# Shaping a nanobody against NirD

A tryptophan, with its broad aromatic ring, sits beside a leucine, a proline and a glutamate in a loop of our target, the nitrite reductase small subunit NirD from Nesterenkonia.

Target sequence: MVSTATLEHQAAPWGAEGAEAGTWHTVCDLAELEPLWAEGALIEGIQIAIVRLPDDRVYAVDHWDPRAGANVMARGIVGSAQGQPTLASPIFKQVYDLTTGQCISEEEAPSLRTYPVDVVEGLVRVQV

Starting nanobody: QVQLVESGGGLVQAGGSLRLSCAASGFTLSDATVNWFRRAPGKEREFVAAIDYERGWLFYTDSVQGRFTISRDHAKNTVSLQMNSLRPEDTAVYYCAATYLSGYGAKKYWGQGTRVTVSA

This is the structural model for those sequences.
Amino acid sequence: MVSTATLEHQAAPWGAEGAEAGTWHTVCDLAELEPLWAEGALIEGIQIAIVRLPDDRVYAVDHWDPRAGANVMARGIVGSAQGQPTLASPIFKQVYDLTTGQCISEEEAPSLRTYPVDVVEGLVRVQV
Amino acid sequence: QVQLVESGGGLVQAGGSLRLSCAASGFTLSDATVNWFRRAPGKEREFVAAIDYERGWLFYTDSVQGRFTISRDHAKNTVSLQMNSLRPEDTAVYYCAATYLSGYGAKKYWGQGTRVTVSA
């Protein structure tokens, strides 16, 4: 019986490509994020790792590390490679480019999904 | 057993220089992202500079850009902050913080702070 399935969404737009845009959710104040530290968030049942850089750029990627098979990315270490911000997995240490989600330390490795992020009046929002 | 210790603070005249050092024991700073923060009297702690664990990026807050240089010395397991052209508004307690992977996740450690006073 259920409940939810019902309605929430059958209204999904038929233009599926527009529906990929998702919904913006306010997550926190920017000031709550420490620069160069990944923080976990749960948004619509999806665990997401959020990273703030010192110049206030913010990135959001899956918390699920596809190589480890676990939600661990927010426990990784923020860094950089070739001018792009990165997040390294705490389990197997593979390195993901935060702008694209691609793993750049192993060939043919799976990517992390990325999520749009913006900051509006000091509030961090993520589109899921 | 993990410890960060800052040193190099002191009293200096405006226009002068100081070099702060952050030394680690119990882990290797070359595997860590290191930040310098400062707290001026009556103010919140603010970000000053950072060097990431792969040395790809050096970050500086705008007010110190061009005057401060962060660097890493692998042989001594230290990170330094060279502060040139000091101004009275640089007066603060300066802290280093290091984030590195330990076991199953990132750990963050703070030093106790070193005081810098810049007199006019």

Every structure and binding outcome here is computed rather than measured. Numbering runs sequentially along each chain, not by an antibody scheme. Each step makes substitutions in the baseline, the best binder so far, whose three variable loops are CDR1, CDR2 and CDR3.

## Step 1: A32V

If the A32V variant were made, would it lose grip on the target?

Prediction: Yes, its grip would loosen. Valine adds branched bulk to CDR1, but neither this variant nor the starting design can be placed reliably on the target, so contacts cannot explain the loss.

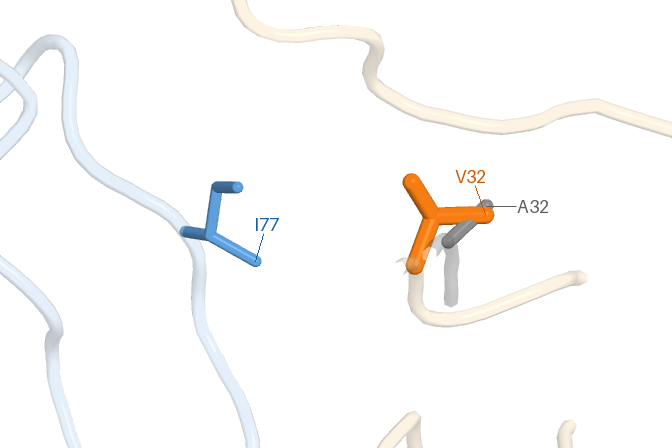
A32V near target I77, with the old side chain gray, the new one orange and the target blue. The close-ups each come from a single predicted structure, whose polar contacts are dashed; the discussion ignores those that don't recur across predictions.

## Step 2: Y104G and G105E

Could Y104G with G105E weaken the interaction?

Prediction: Yes, the pair likely weakens it. CDR3 loses an aromatic ring and gains a negative charge. The binder's placement remains uncertain, and the two effects cannot be separated.

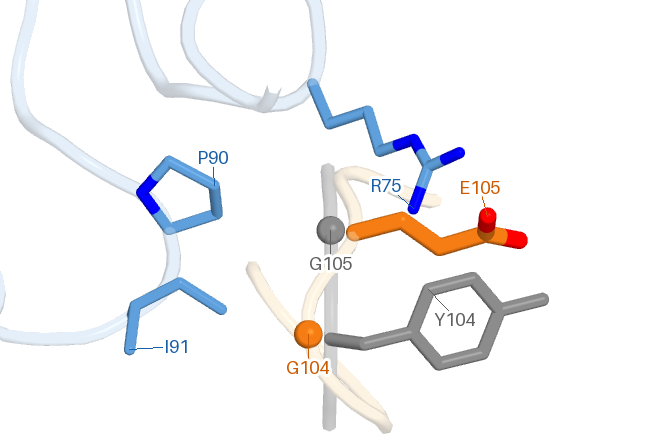
Y104G and G105E with target R75, P90 and I91.

## Step 3: T33D and A106R

With T33D and A106R, does the binder become less sticky toward the target?

Prediction: Yes, less sticky. An acid enters CDR1 and a long, positive side chain enters CDR3, with no dependable structure to show what either meets.

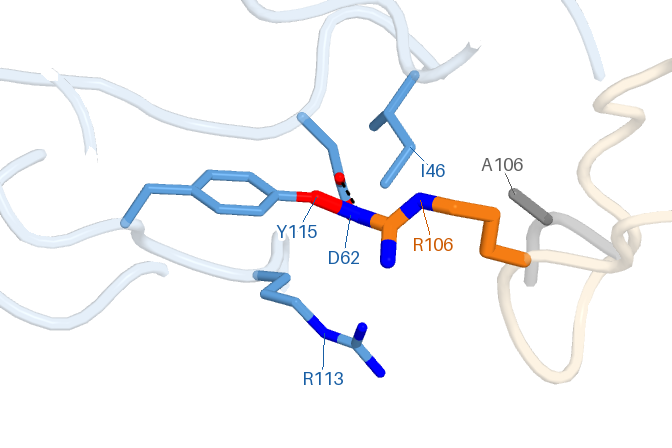
A106R, with the old binder laid onto the new pose, near target I46, D62, R113 and Y115.

## Step 4: T33R, L101F and G105L

True or false: compared with the baseline, T33R, L101F and G105L change binding very little.

Prediction: False; binding deteriorates. All three substitutions add bulk, charged in CDR1 and hydrophobic in CDR3, yet no clear binding arrangement emerges.

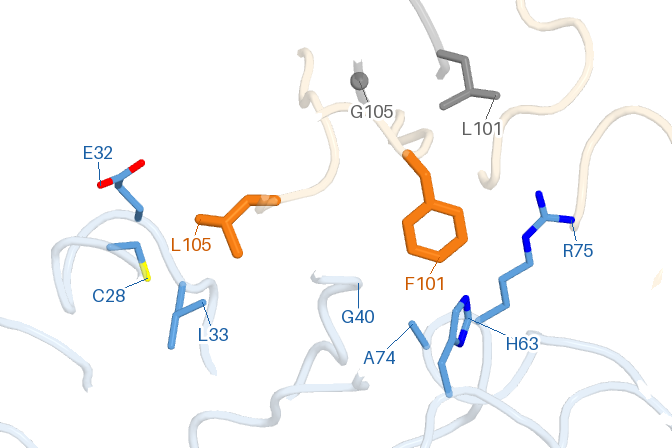
L101F and G105L, with the old binder laid onto the new pose, near target residues including E32, L33, H63 and R75.

## Step 5: A106T

Would the A106T variant lose grip on the target?

Prediction: Yes, its grip would loosen. Threonine adds a branch and a hydroxyl to CDR3, but there are no trustworthy contacts to interpret. The starting design is still the baseline.

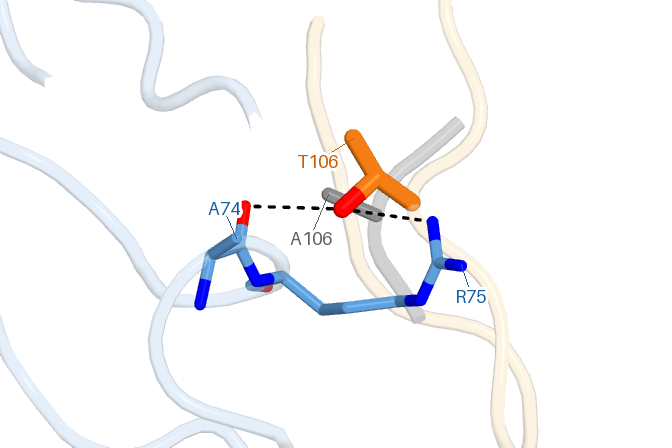
A106T, with the old binder laid onto the new pose, beside target A74 and R75.

## Step 6: R55E

Could R55E weaken the interaction?

Prediction: Unlikely; it should strengthen it greatly. With this charge reversal in CDR2, the binder takes up a definite position on the target. Binder E55 makes no lasting contact there, so direct contacts do not explain the gain. NirD is acidic overall, and removing arginine may simply disfavor competing orientations, though that is conjecture. R55E is carried forward.

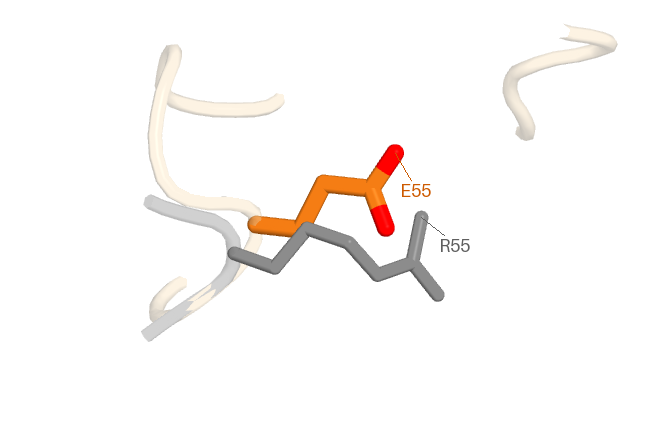
R55E, with no target residue close enough to be drawn.

## Step 7: Y53M, E54D, G56S and T99V

Do Y53M, E54D, G56S and T99V make the binder less sticky?

Prediction: Yes, less sticky. In CDR2, Y53 lies along target strand residues I77, V78 and G79, whereas methionine only grazes I77. Binder position 54 loses its faint touch on target S80, while S56 gains a hydrogen bond to that serine and binder W57 meets target G79. In CDR3, valine rests on target W37 as threonine does.

Losing the ring's coverage of the strand may outweigh the gains, although no substitution is isolated. The baseline stays.

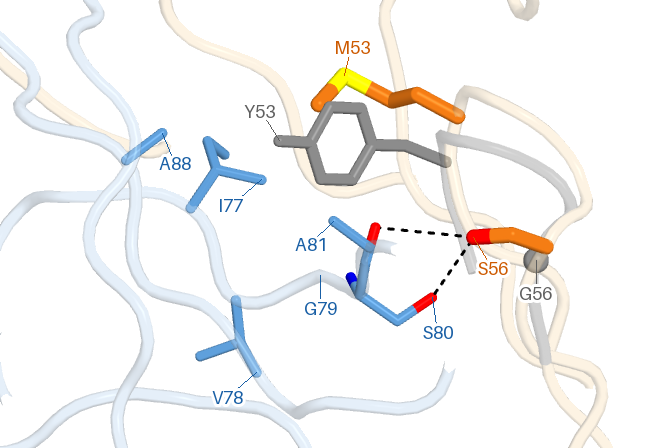
Y53M and G56S with target I77, V78, G79, S80, A81 and A88.

## Step 8: D52E and T99F

True or false: D52E with T99F changes binding very little.

Prediction: False; binding improves. In CDR3, T99 touches only target W37, while phenylalanine also reaches E34 and L36. In CDR2, E52 keeps aspartate's hydrogen bonds to the backbone and side chain of target S80 and adds packing against G79 and S80. Binder framework residue R45 gains a salt bridge to target E34, and binder L101 leaves target G76.

An aromatic ring plausibly suits the loop's leucine and tryptophan, but the credit belongs to the pair. Both join the baseline.

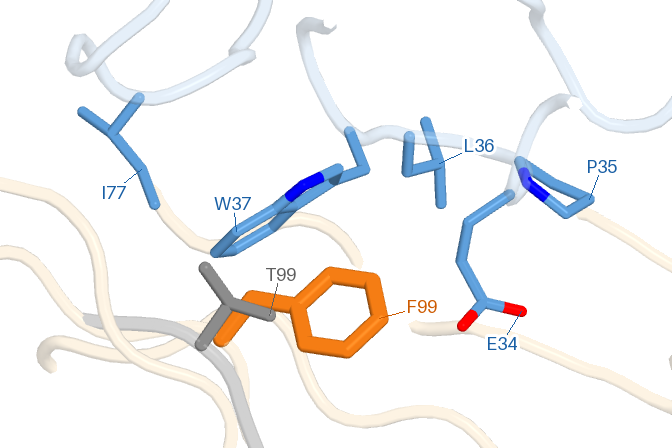
T99F with target E34, P35, L36, W37 and I77.

## Step 9: F99Y, Y100K, G103R and A106G

If F99Y, Y100K, G103R and A106G were made together, would the binder lose grip?

Prediction: Yes, its grip would loosen sharply. In the baseline's CDR3, F99 and A106 both lean on target W37, and A106 shares a backbone hydrogen bond with target R75. Binder Y100 and G103 only brush target I77 and P90, respectively.

The variant cannot be placed reliably. An extra hydroxyl, new positive charges or a more flexible backbone could each contribute, and none is kept.

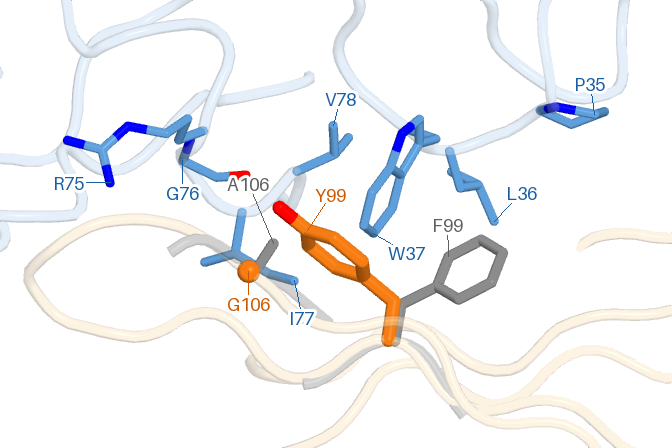
F99Y and A106G, with the variant laid onto the earlier design's pose, near target residues including L36, W37, R75 and I77.

## Step 10: E52S

Could E52S weaken the interaction?

Prediction: Unlikely; it should stay similar. Serine in CDR2 still touches target G79 and hydrogen-bonds to the S80 side chain, but loses the bond to its backbone. Binder Y53 and E55 now bond to that backbone, and binder T33 to the backbone of target V78. Framework F37 and F47 lose contact with target E34 and P35, respectively. Gains and losses appear to cancel, and the baseline keeps E52.

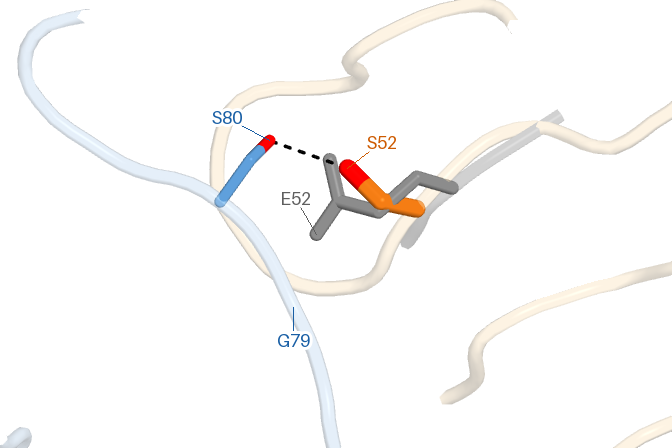
E52S beside target G79 and S80.

## Step 11: K108R

With K108R, does the binder become less sticky?

Prediction: Yes, far less sticky. K108 in CDR3 lies against target E34 and W37 and forms a salt bridge with E34. Arginine keeps the charge, yet the binder's placement becomes uncertain. Its broad, flat tip may fit this baseline less well than lysine's compact one.

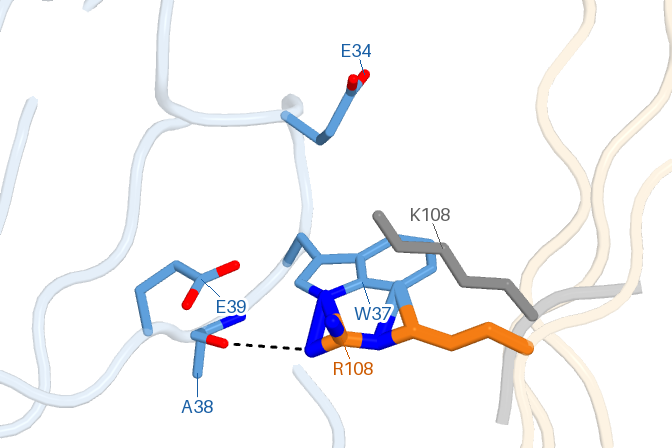
K108R with target E34, W37, A38 and E39.

## Step 12: K108T

True or false: K108T changes binding very little.

Prediction: False; binding deteriorates severely. Threonine has neither lysine's charge for target E34 nor its long carbon chain for target W37, and again no dependable arrangement emerges. Together with step 11, this suggests that lysine's shape matters, probably alongside its charge. K108 stays.

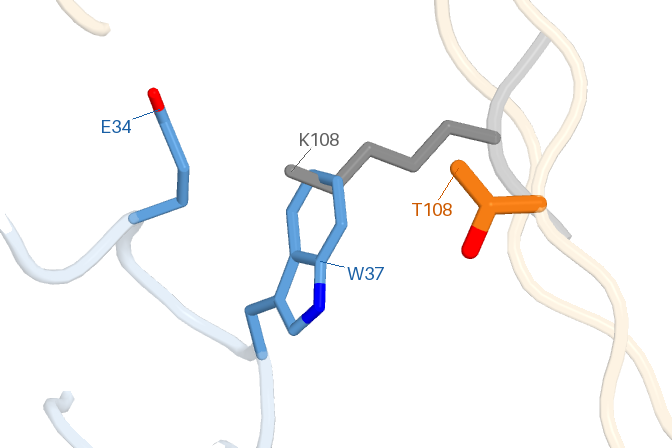
K108T with target E34 and W37.

## Step 13: E52K, Y53F, F59W and F99W

Would a variant with E52K, Y53F, F59W and F99W lose grip?

Prediction: Yes, its grip would loosen greatly. In CDR2, K52 loses glutamate's hydrogen bonds to target S80, F53 loses tyrosine's hold on I77 and G79, and binder E55 leaves target S80 and A81. Framework F37 also leaves target E34.

There are gains: binder W59 extends its contacts to target L53 and D55, binder W57 meets G79, and W99 in CDR3 hydrogen-bonds to the backbone of target P35, though it misses E34. Disruption along the strand may outweigh these, but no single substitution can be blamed. The baseline stays.

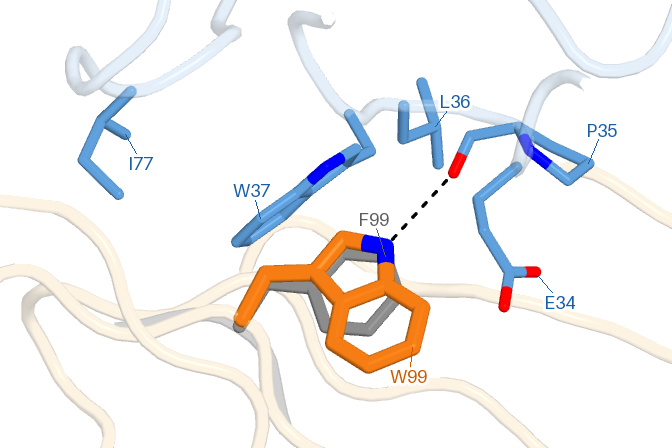
F99W with target E34, P35, L36, W37 and I77.

## Step 14: E52D, F99N, Y104G and K108R

Could E52D, F99N, Y104G and K108R weaken the interaction?

Prediction: Yes, they likely weaken it. Binder N99 hydrogen-bonds to the backbone of target L36 and still touches W37, but gives up the ring's packing against E34 and L36. Binder G104 loses a hydrogen bond to target R75 and most contact with I91. Binder D52 keeps the bonds to target S80, T33 gains one to target V78, and E55 slips off S80.

Here binder R108 retains the salt bridge to target E34, so arginine's fit seems to depend on its neighbors. Lost aromatic packing is a possible cause of the decline, and the set is dropped.

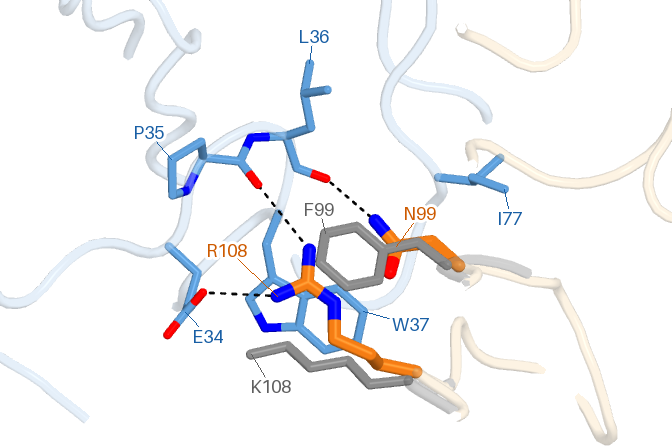
F99N and K108R with target E34, P35, L36, W37 and I77.

## Step 15: E52D, F99W, Y104G and A106V

With E52D, F99W, Y104G and A106V, does the binder become less sticky?

Prediction: No, it becomes stickier. Binder W99 covers target E34, L36 and W37 as phenylalanine does and adds a hydrogen bond to the P35 backbone, presumably through its ring NH. Binder V106 keeps alanine's contacts and adds target G76. Binder G104 leaves target I91 but keeps its backbone bond to R75, and D52 still bonds to target S80.

Binder T33 gains a bond to target V78, while binder F37, E55 and L101 lose contacts with target E34, Q82 and K93, respectively. Step 14 shares E52D and Y104G, so the difference between these variants lies among positions 99, 106 and 108. All four substitutions join the baseline.

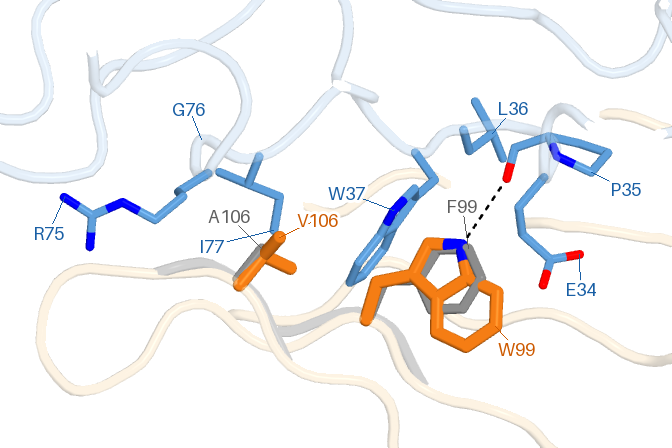
F99W and A106V with target E34, P35, L36, W37, R75, G76 and I77.

## Step 16: E54L, G105E and V106A

True or false: E54L, G105E and V106A change binding very little.

Prediction: False; binding improves. In CDR2, E54 only skims the target, whereas leucine settles against hydrophobic target V95. In CDR3, E105 turns glycine's slight touch on target R75 into packing; opposite charges may help, although no salt bridge appears. Binder A106 trades target G76 for I77 while holding W37 and R75.

Binder D52 adds packing against target S80, E55 and L101 recover target Q82 and K93, and binder W57 leaves target P85. The three substitutions share the credit and are kept.

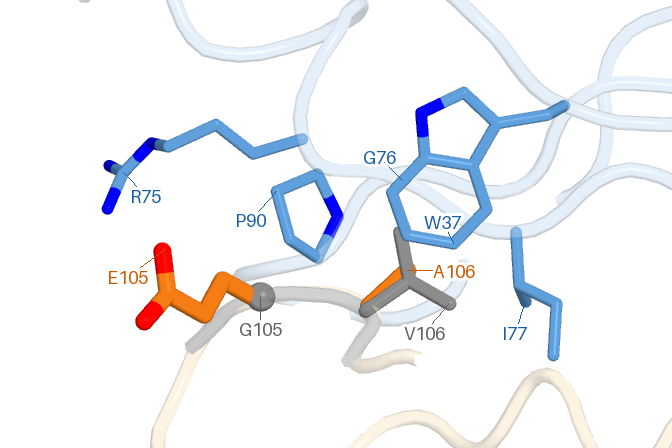
V106A and G105E with target W37, R75, G76, I77 and P90.

## What this target wants

The best design comes from step 16 and is predicted to bind far better than the start, with a confidently modelled interface. It carries E54L, R55E, T99W, Y104G and G105E.

Final nanobody: QVQLVESGGGLVQAGGSLRLSCAASGFTLSDATVNWFRRAPGKEREFVAAIDYLEGWLFYTDSVQGRFTISRDHAKNTVSLQMNSLRPEDTAVYYCAAWYLSGGEAKKYWGQGTRVTVSA

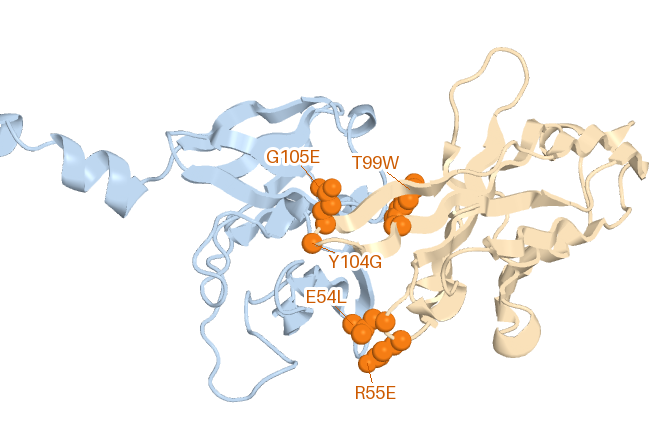
The final complex, with the target pale blue, the binder pale orange and side chains that differ from the start as orange spheres.

At the target's E34–W37 loop, the predictions favor a large aromatic at binder position 99, with tryptophan offering both packing and a hydrogen bond. They favor lysine at 108, which joins framework R45 in pairing with target E34. Binder 106 suits a small nonpolar residue that touches target W37 while its backbone bonds to R75.

Along the target's I77–A81 strand, they favor a hydrogen-bond partner for S80 at binder 52 (aspartate, glutamate or serine), tyrosine at 53, and glutamate over arginine at 55, the only gain traced to a single substitution. Binder L54 against target V95 and binder E105 against target R75 are favored as part of a group.

The predictions argue against replacing binder K108, even with arginine. Less certainly, because the evidence comes from combined substitutions, they disfavor lysine at 52, loss of Y53, asparagine at 99 and extra positive charge in CDR3.